# Side-chain swaps in a minibinder against an activator of Hsp90 ATPase-like protein

The target is the activator of Hsp90 ATPase-like protein from Abyssicoccus albus.

Target sequence: MTYEYPEIFEMDKKYYVVFKKTFDASPSKVFECITKQTSQWNEMIHFDQVKDGSNFTLQLDETNSSSLTLPILSVSNDELLKLEWPKGYVQFDLHSQSPISTMCSLTQVSETLSNRLIHDITNWHVALINIEQMLLDANHQYDNDDYKPLYDYYVKEMNAL

Starting binder, the first parent: VKTRSEILREFKREVRRLLRRFPPSDTFSRDFERAEDRIFDKFWGYPGFYWTMEMLIWRFENR

The predicted pose of the binder on its target:
């Protein structure tokens, strides 16, 4: 299986992970999938109001009280979603290539290099694979089968830094 | 045969046990990371639980 790997680099004591992926859908369709159909591409992230000054929630199971509310740092509809993330932030940038094609950049910035960052990179890669499948199949269900091979790759990549 | 909810509760219990062993300032030490890895290996097959672990650690660091 061939994966589209991000650019990973350190600058000014921060770590940058930049995924780039072209989706066969309009920016508004991609943005809708990211913000309104979260259960199909991840297990934790939930949005209520997606706008500047609002919050999003990290929560795995509605039957447990454990959750974390974090700010949405910036929104430009169909173009940009920036989320606070532990030790940094995550940002989606959507750029129209045509009426039916969007180039997406997903950037994670972290102040720390740790096992947690390796798992974050892996989870975001799995998320992007699932977003692509959502755009191809309206009945898509979240699938994390790619997690293990991607995690094994990123452990090696991050240890080589 | 455990349910997803039962497994999640066991996982959270293990993470809380880990957090009691370390000060909030020490969650990036080699010892902490080895203990994290042992929990994750025990619950491998449920990789979505990692963001749950990250969430619990973040709250512990920022209380």
């Amino acid at each position: 299986m061939t994966y589209e790997y991000p650019e990973i680099f350190e600058m000014d004591k921060k770590y940058y992970v930049v995924f780039k992926k072209t989706f066969d859908a309009s920016p508004s369709k991609v943005f809708e999938c990211i913000t309104k159909q979260t259960s199909q591409w991840n297990e934790m992230i939930h949005f209520d109001q997606v706008k500047d000054g609002s919050n999003f929630t990290l929560q795995l199971d509605e039957t447990n009280s454990s959750s974390l509310t974090l700010p949405i740092l910036s929104v430009s509809n169909d173009e940009l979603l920036k989320l606070e993330w532990p030790k940094g932030y995550v940002q989606f940038d959507l750029h129209s290539q045509s009426p039916i094609s969007t180039m997406c950049s997903l950037t994670q910035v972290s102040e720390t290099l740790s096992n947690r960052l390796i798992h974050d990179i892996t989870n975001w890669h799995v998320a992007l694979i699932n977003i692509e499948q959502m755009l191809l199949d309206a009945n898509h269900q979240y699938d994390n089968d790619d997690y293990k091979p991607l995690y094994d790759y990123y452990v090696k990549e991050m240890n080589a830094l | 045969v455990k349910t997803r909810s039962e497994i999640l509760r066991e996982f959270k219990r293990e993470v809380r046990r880990l957090l009691r062993r370390f000060p909030p300032s020490d969650t990036f030490s080699r010892d902490f990371e080895r203990a994290e890895d042992r929990i994750f290996d025990k619950f491998w097959g449920y990789p979505g639980f990692y963001w749950t672990m990250e969430m619990l650690i973040w709250r512990f660091e920022n209380r």

Nothing here is measured in a laboratory: every structure and every effect is a computed prediction.

## The helices and a connecting loop

For the mutant with binder swaps F28E and M55V, we'd expect much stronger binding than the parent's. In a loop, F28 rests against target K87, T112, S114 and R116; E28 forms salt bridges with the two basic residues and a hydrogen bond to T112. On helix 3, V55 keeps methionine's contacts with target S66, S67 and L68 and adds L58. Matched charges and closer packing may both contribute. This mutant becomes the parent.

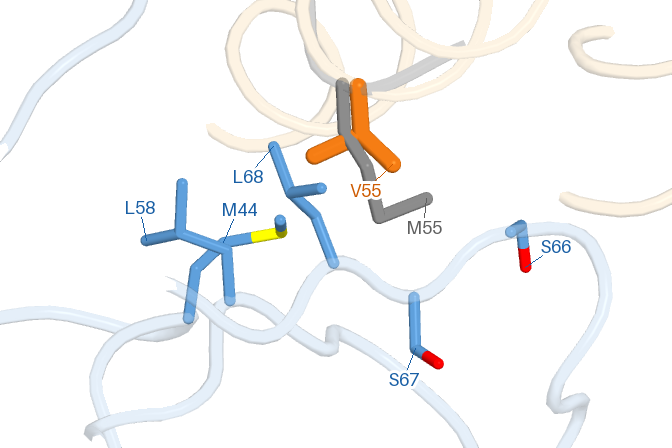
M55V, with the old side chain gray, the new one orange, and target M44, L58, S66, S67 and L68 blue. Only one of the repeated predictions is pictured each time, with dashes for its possible hydrogen bonds; the text counts only contacts that most of the models share.

If F40E with F49Q is tested, it should come out far behind the parent. On helix 2, F40 lies against target H119 and Y147; glutamate hydrogen-bonds to H119 but leaves Y147. On helix 3, Q49 loses phenylalanine's contact with target L60. Trading two rings for polar groups probably costs hydrophobic packing.

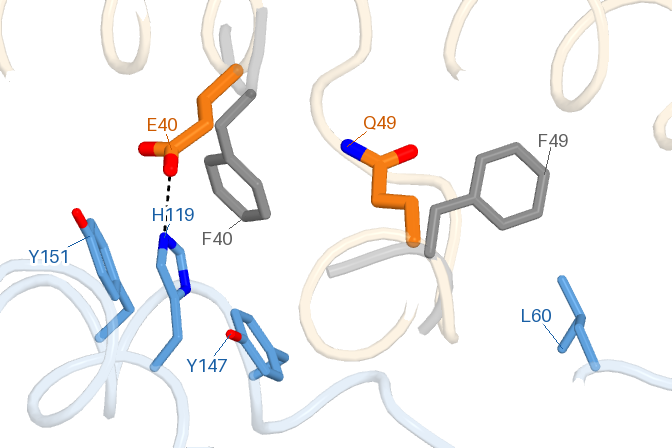
F40E and F49Q with target L60, H119, Y147 and Y151.

With W51F in place, predicted binding is weaker than the parent's. From helix 3, W51 nestles among target M44, I45, W85, N123 and W124 and hydrogen-bonds to D120. Phenylalanine, smaller and lacking the ring NH, gives up I45, W124 and that bond, which likely explains the loss in this parent.

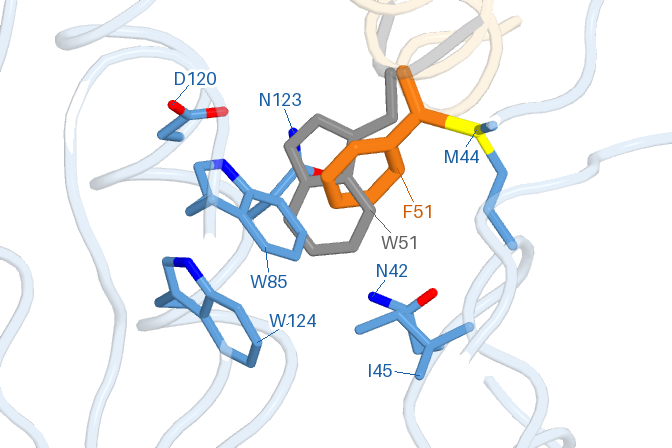
W51F among target M44, I45, W85, D120, N123 and W124.

For the E33D and E61R mutant, we'd expect much weaker binding than the parent's. No reliable complex emerges, so only the old contacts offer clues. On helix 2, E33 hydrogen-bonds to the backbone of target N115, which the shorter aspartate may not reach. On helix 3, E61 pairs with target K87 and R116, which could repel an arginine.

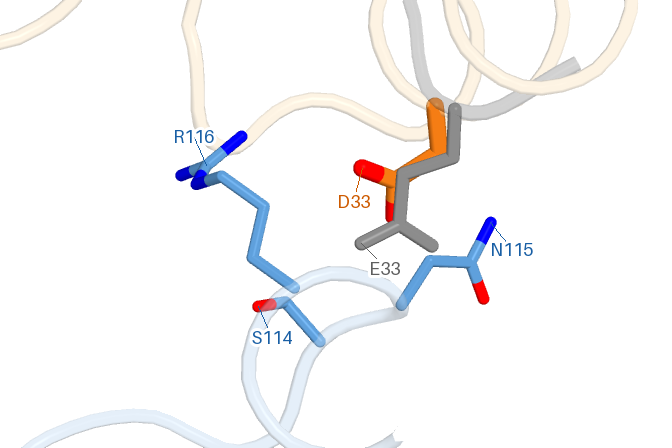
E33D beside target S114, N115 and R116.

## Helix 1 and the target's acidic loops

A mutant combining L8I, P47E, E54D and R59S should come out far behind the parent. On helix 1, I8 keeps leucine's contacts with target L60 and D61. On helix 3, E47 leaves proline's place against target Y147 and approaches the like-charged E43. Binder D54 trades packing against target P86 for a salt bridge with R116, while S59 loses arginine's hydrogen bonds to the target backbone at S65 and S67. Repulsion and lost bonds are both plausible costs.

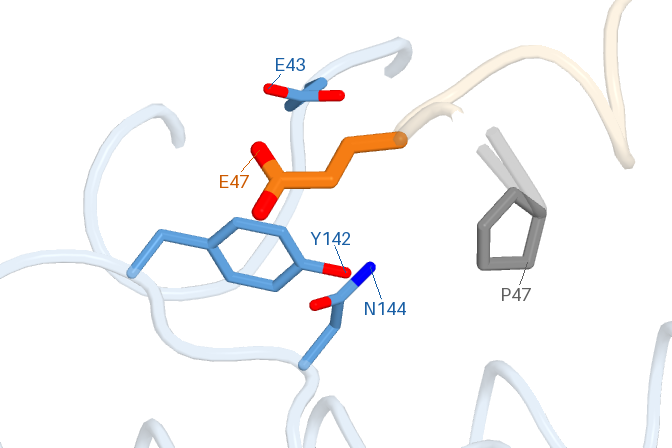
P47E near target E43, Y142 and N144, with the old binder laid onto the new pose.

With K12H on helix 1, modelled binding is weaker than the parent's. Histidine keeps lysine's hydrogen bond and packing with target S66 but loses the salt bridge to target D61. A long, positively charged side chain seems to suit this spot.

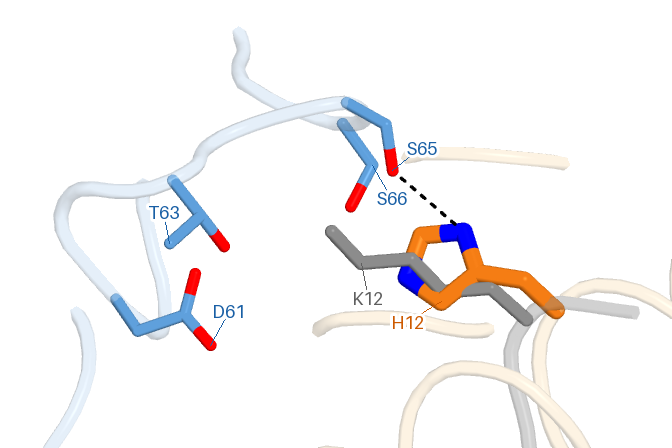
K12H with target D61, T63, S65 and S66.

## Along the target's helices

For the F40Y mutant, we'd expect stronger binding than the parent's. Tyrosine keeps a ring against target H119, though phenylalanine's contact with target Y147 lapses. Elsewhere, binder T52 meets target M44, and binder E28 and E61 lose their salt bridges to target R116. These contacts do not clearly explain the gain. The swap is carried forward.

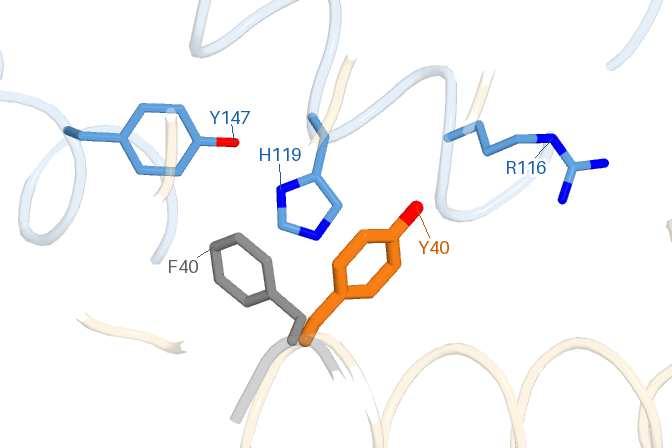
F40Y with target R116, H119 and Y147.

If E36Q, P47L, W51K and W58F are tested together, they should fall far behind the parent. The mutant cannot be placed with confidence. In the parent, E36 on helix 2 pairs with target R116, while on helix 3 P47 meets target N144 and Y147, and W58 covers target L68 and P86. Putting a charged lysine in the largely hydrophobic pocket around binder W51 may be costly, but any of the four could contribute.

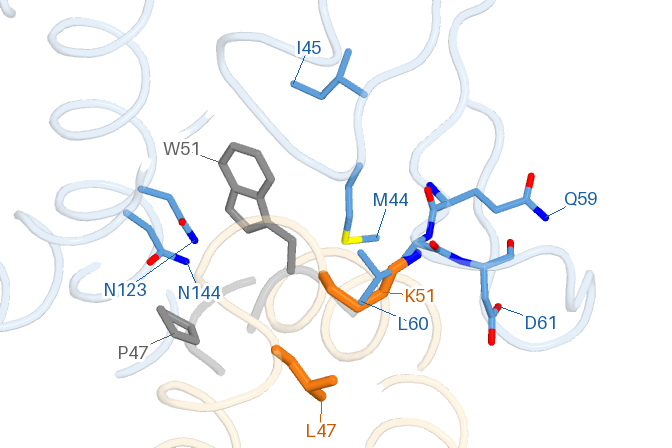
W51K and P47L laid onto the parent's pose, with target M44, I45, L60, N123 and N144.

With F32M and P47K in place, predicted binding is much weaker than the parent's. On helix 2, F32 only grazes target R116, and methionine makes no lasting contact. Binder K47 lies against target N144 and Y147, as proline does. The contacts leave this large drop unexplained; an effect on the binder's own fold is possible.

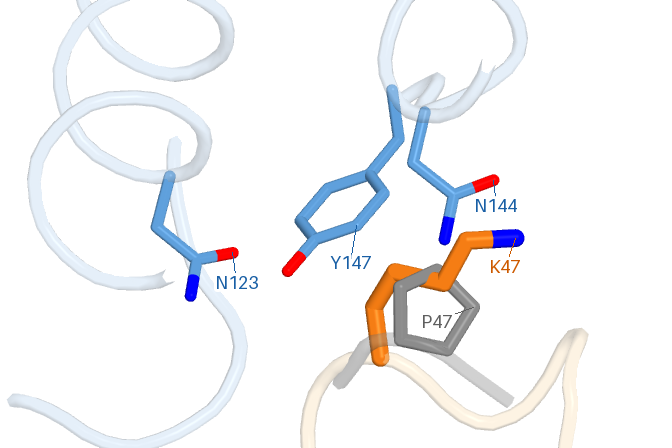
P47K with target N123, N144 and Y147.

For the mutant carrying G45D, G48D, Y50A and W51F, we'd expect stronger binding than the parent's. Two glycines with little or no contact give way to polar partners: D45, in a loop, forms a salt bridge with target K148, and D48, on helix 3, hydrogen-bonds to target Y142 and N144 despite the nearby E43. Binder A50 keeps tyrosine's contact with target H119 but not Y147, and F51 again loses target I45, W124 and the bond to D120. Since W51F alone is unfavorable in an earlier parent, its companions probably offset or accommodate it. All four pass into the new parent.

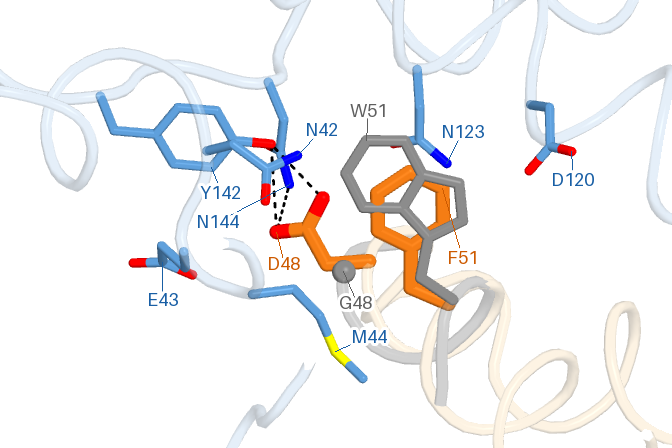
W51F and G48D with target E43, M44, D120, N123, Y142 and N144.

## Helix 3 and its neighbors

If D45Q with W58D is tested, it should come out behind the parent. Binder Q45 exchanges the salt bridge to target K148 for a backbone hydrogen bond with N144. Binder D58 still touches target P86 but, lacking tryptophan's broad ring, loses L68. Either loss could matter, and the whole binder also shifts.

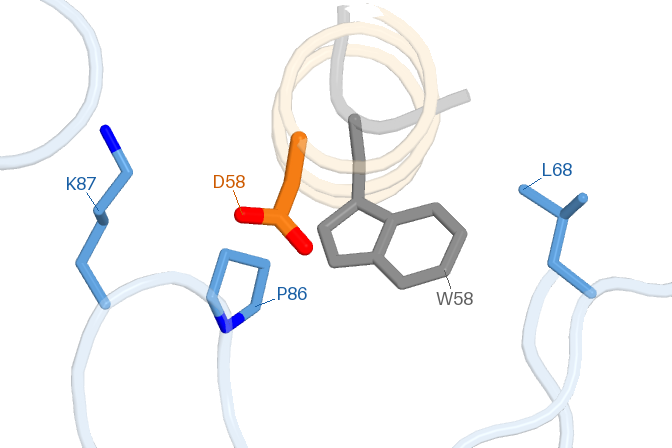
W58D with target L68, P86 and K87.

With F32L, F49H, A50E and E54M in place, computed binding is far weaker than the parent's. No dependable arrangement is found, so the cause is unclear. In the parent, F32 brushes target R116, F49 and A50 rest on target L60 and H119 respectively, and E54 lies against target P86 and R116. More polar groups at binder positions 49 and 50 may disturb that packing.

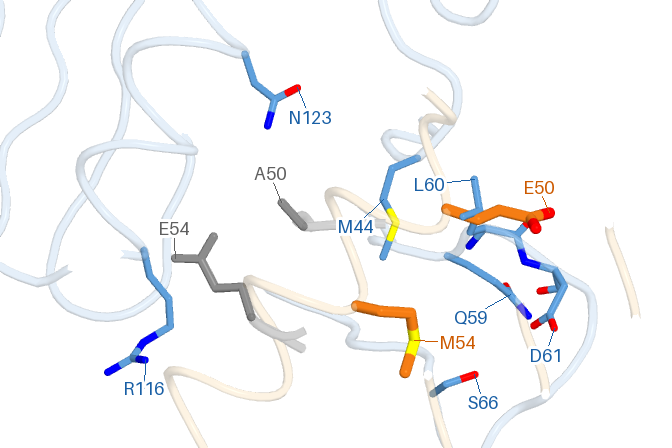
E54M and A50E laid onto the parent's pose, with target M44, L60, D61, R116 and N123.

For the E28D, E36S, T52I and W58R mutant, we'd expect much weaker binding than the parent's. Its placement is again uncertain. Shortening binder E28 and neutralizing E36 may break their respective salt bridges to target K87 and R116. Binder T52 only skims the target, whereas W58R puts a charge where a ring covers target L68 and P86. No single swap can be blamed.

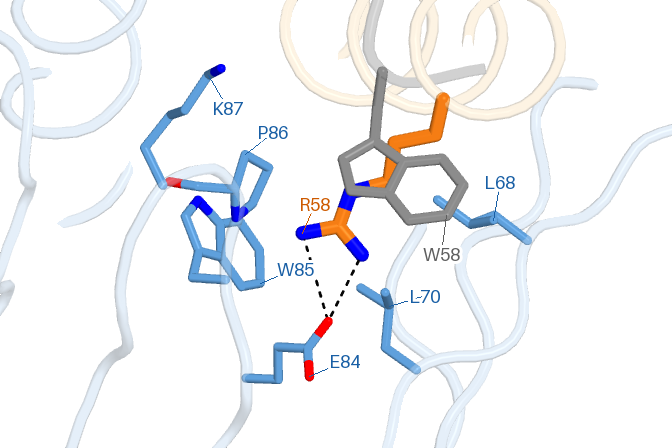
W58R with target L68, L70, P86 and K87.

Tested together, L8I, T27N, D48F and R59T should finish far behind the parent. Binder I8 keeps target L60 but loses D61, and loop residue N27 lacks threonine's backbone hydrogen bond with target R116. Binder F48 cannot make aspartate's bonds to target Y142 and N144, and T59 drops arginine's bonds to the target backbone at N64, S65 and S67. The combined loss of polar contacts is the likely cause.

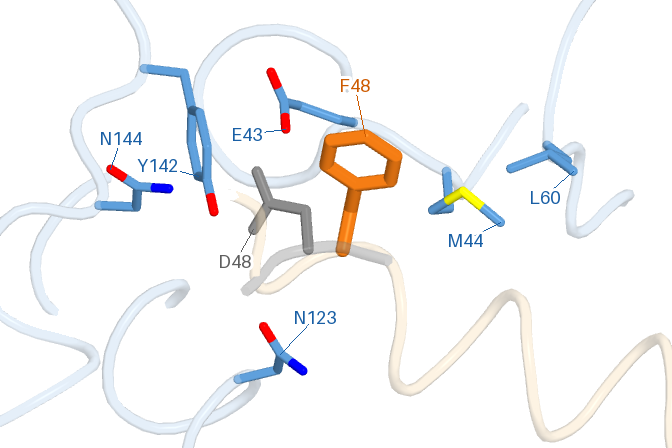
D48F with target E43, M44, Y142 and N144.

## Around target N115 and R116

With E33L in place, predicted binding is weaker than the parent's. Glutamate lies against target S114 and N115 and hydrogen-bonds to the latter, while leucine only brushes target S114 and R116. This polar patch appears to prefer a hydrogen-bonding partner.

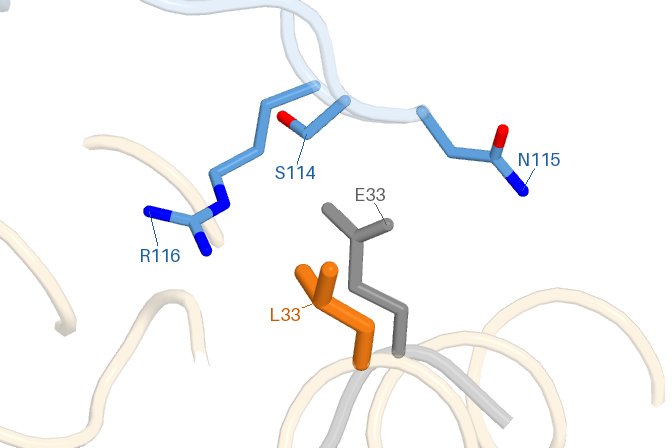
E33L beside target S114, N115 and R116.

For E33L combined with E54A, we'd expect binding on par with the parent's. Binder L33 again loses target N115. Binder A54 keeps contact with target R116, leaves P86, and removes a negative charge near target D120. Comparison with E33L alone suggests that E54A compensates, perhaps by easing repulsion, although the binder also shifts position. The parent is retained.

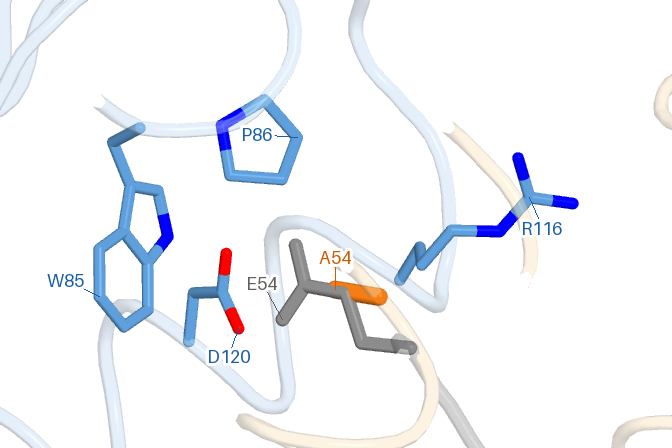
E54A with target W85, P86, R116 and D120.

## The whole interface

The best design carries F28E, F40Y, G45D, G48D, Y50A, W51F and M55V. Its interface is confidently modelled, and it is predicted to bind far more strongly than the starting binder.

Final sequence: VKTRSEILREFKREVRRLLRRFPPSDTESRDFERAEDRIYDKFWDYPDFAFTMEVLIWRFENR

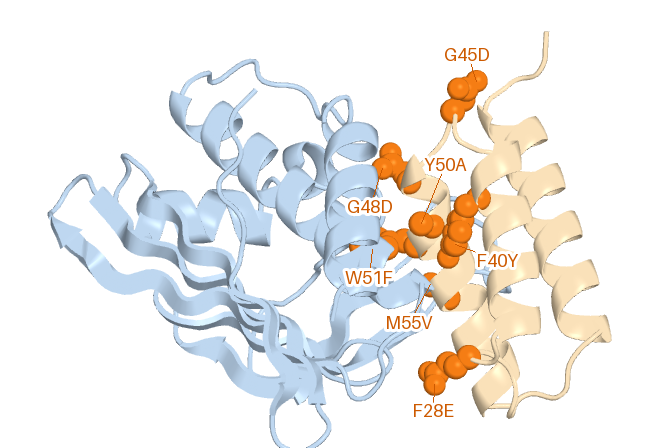
The final complex, with the target pale blue, the binder pale orange, and side chains that differ from the start as orange spheres.

The predictions favor a hydrophobic face on binder helix 3: F49 against target L60, an aromatic residue at 51 against target M44 and W85, V55 against target L58 and L68, and W58 over target L68 and P86. On helix 2, they prefer tyrosine to phenylalanine at 40, beside target H119.

Around that face, they favor matched polar partners. Single swaps support binder K12 opposite target D61 and binder E33 at target N115. Grouped swaps point less directly to acidic binder residues at 28, 36 and 61 facing target K87 and R116, aspartate at 45 for target K148 and at 48 for target Y142 and N144, and a long arginine at 59 to reach the target backbone.

The predictions argue against putting charges in place of the interface's aromatic rings, and against shortening or reversing the charged side chains that pair with the target. Binder P47 is also best kept: every mutant replacing it fares much worse, though always in company with other swaps.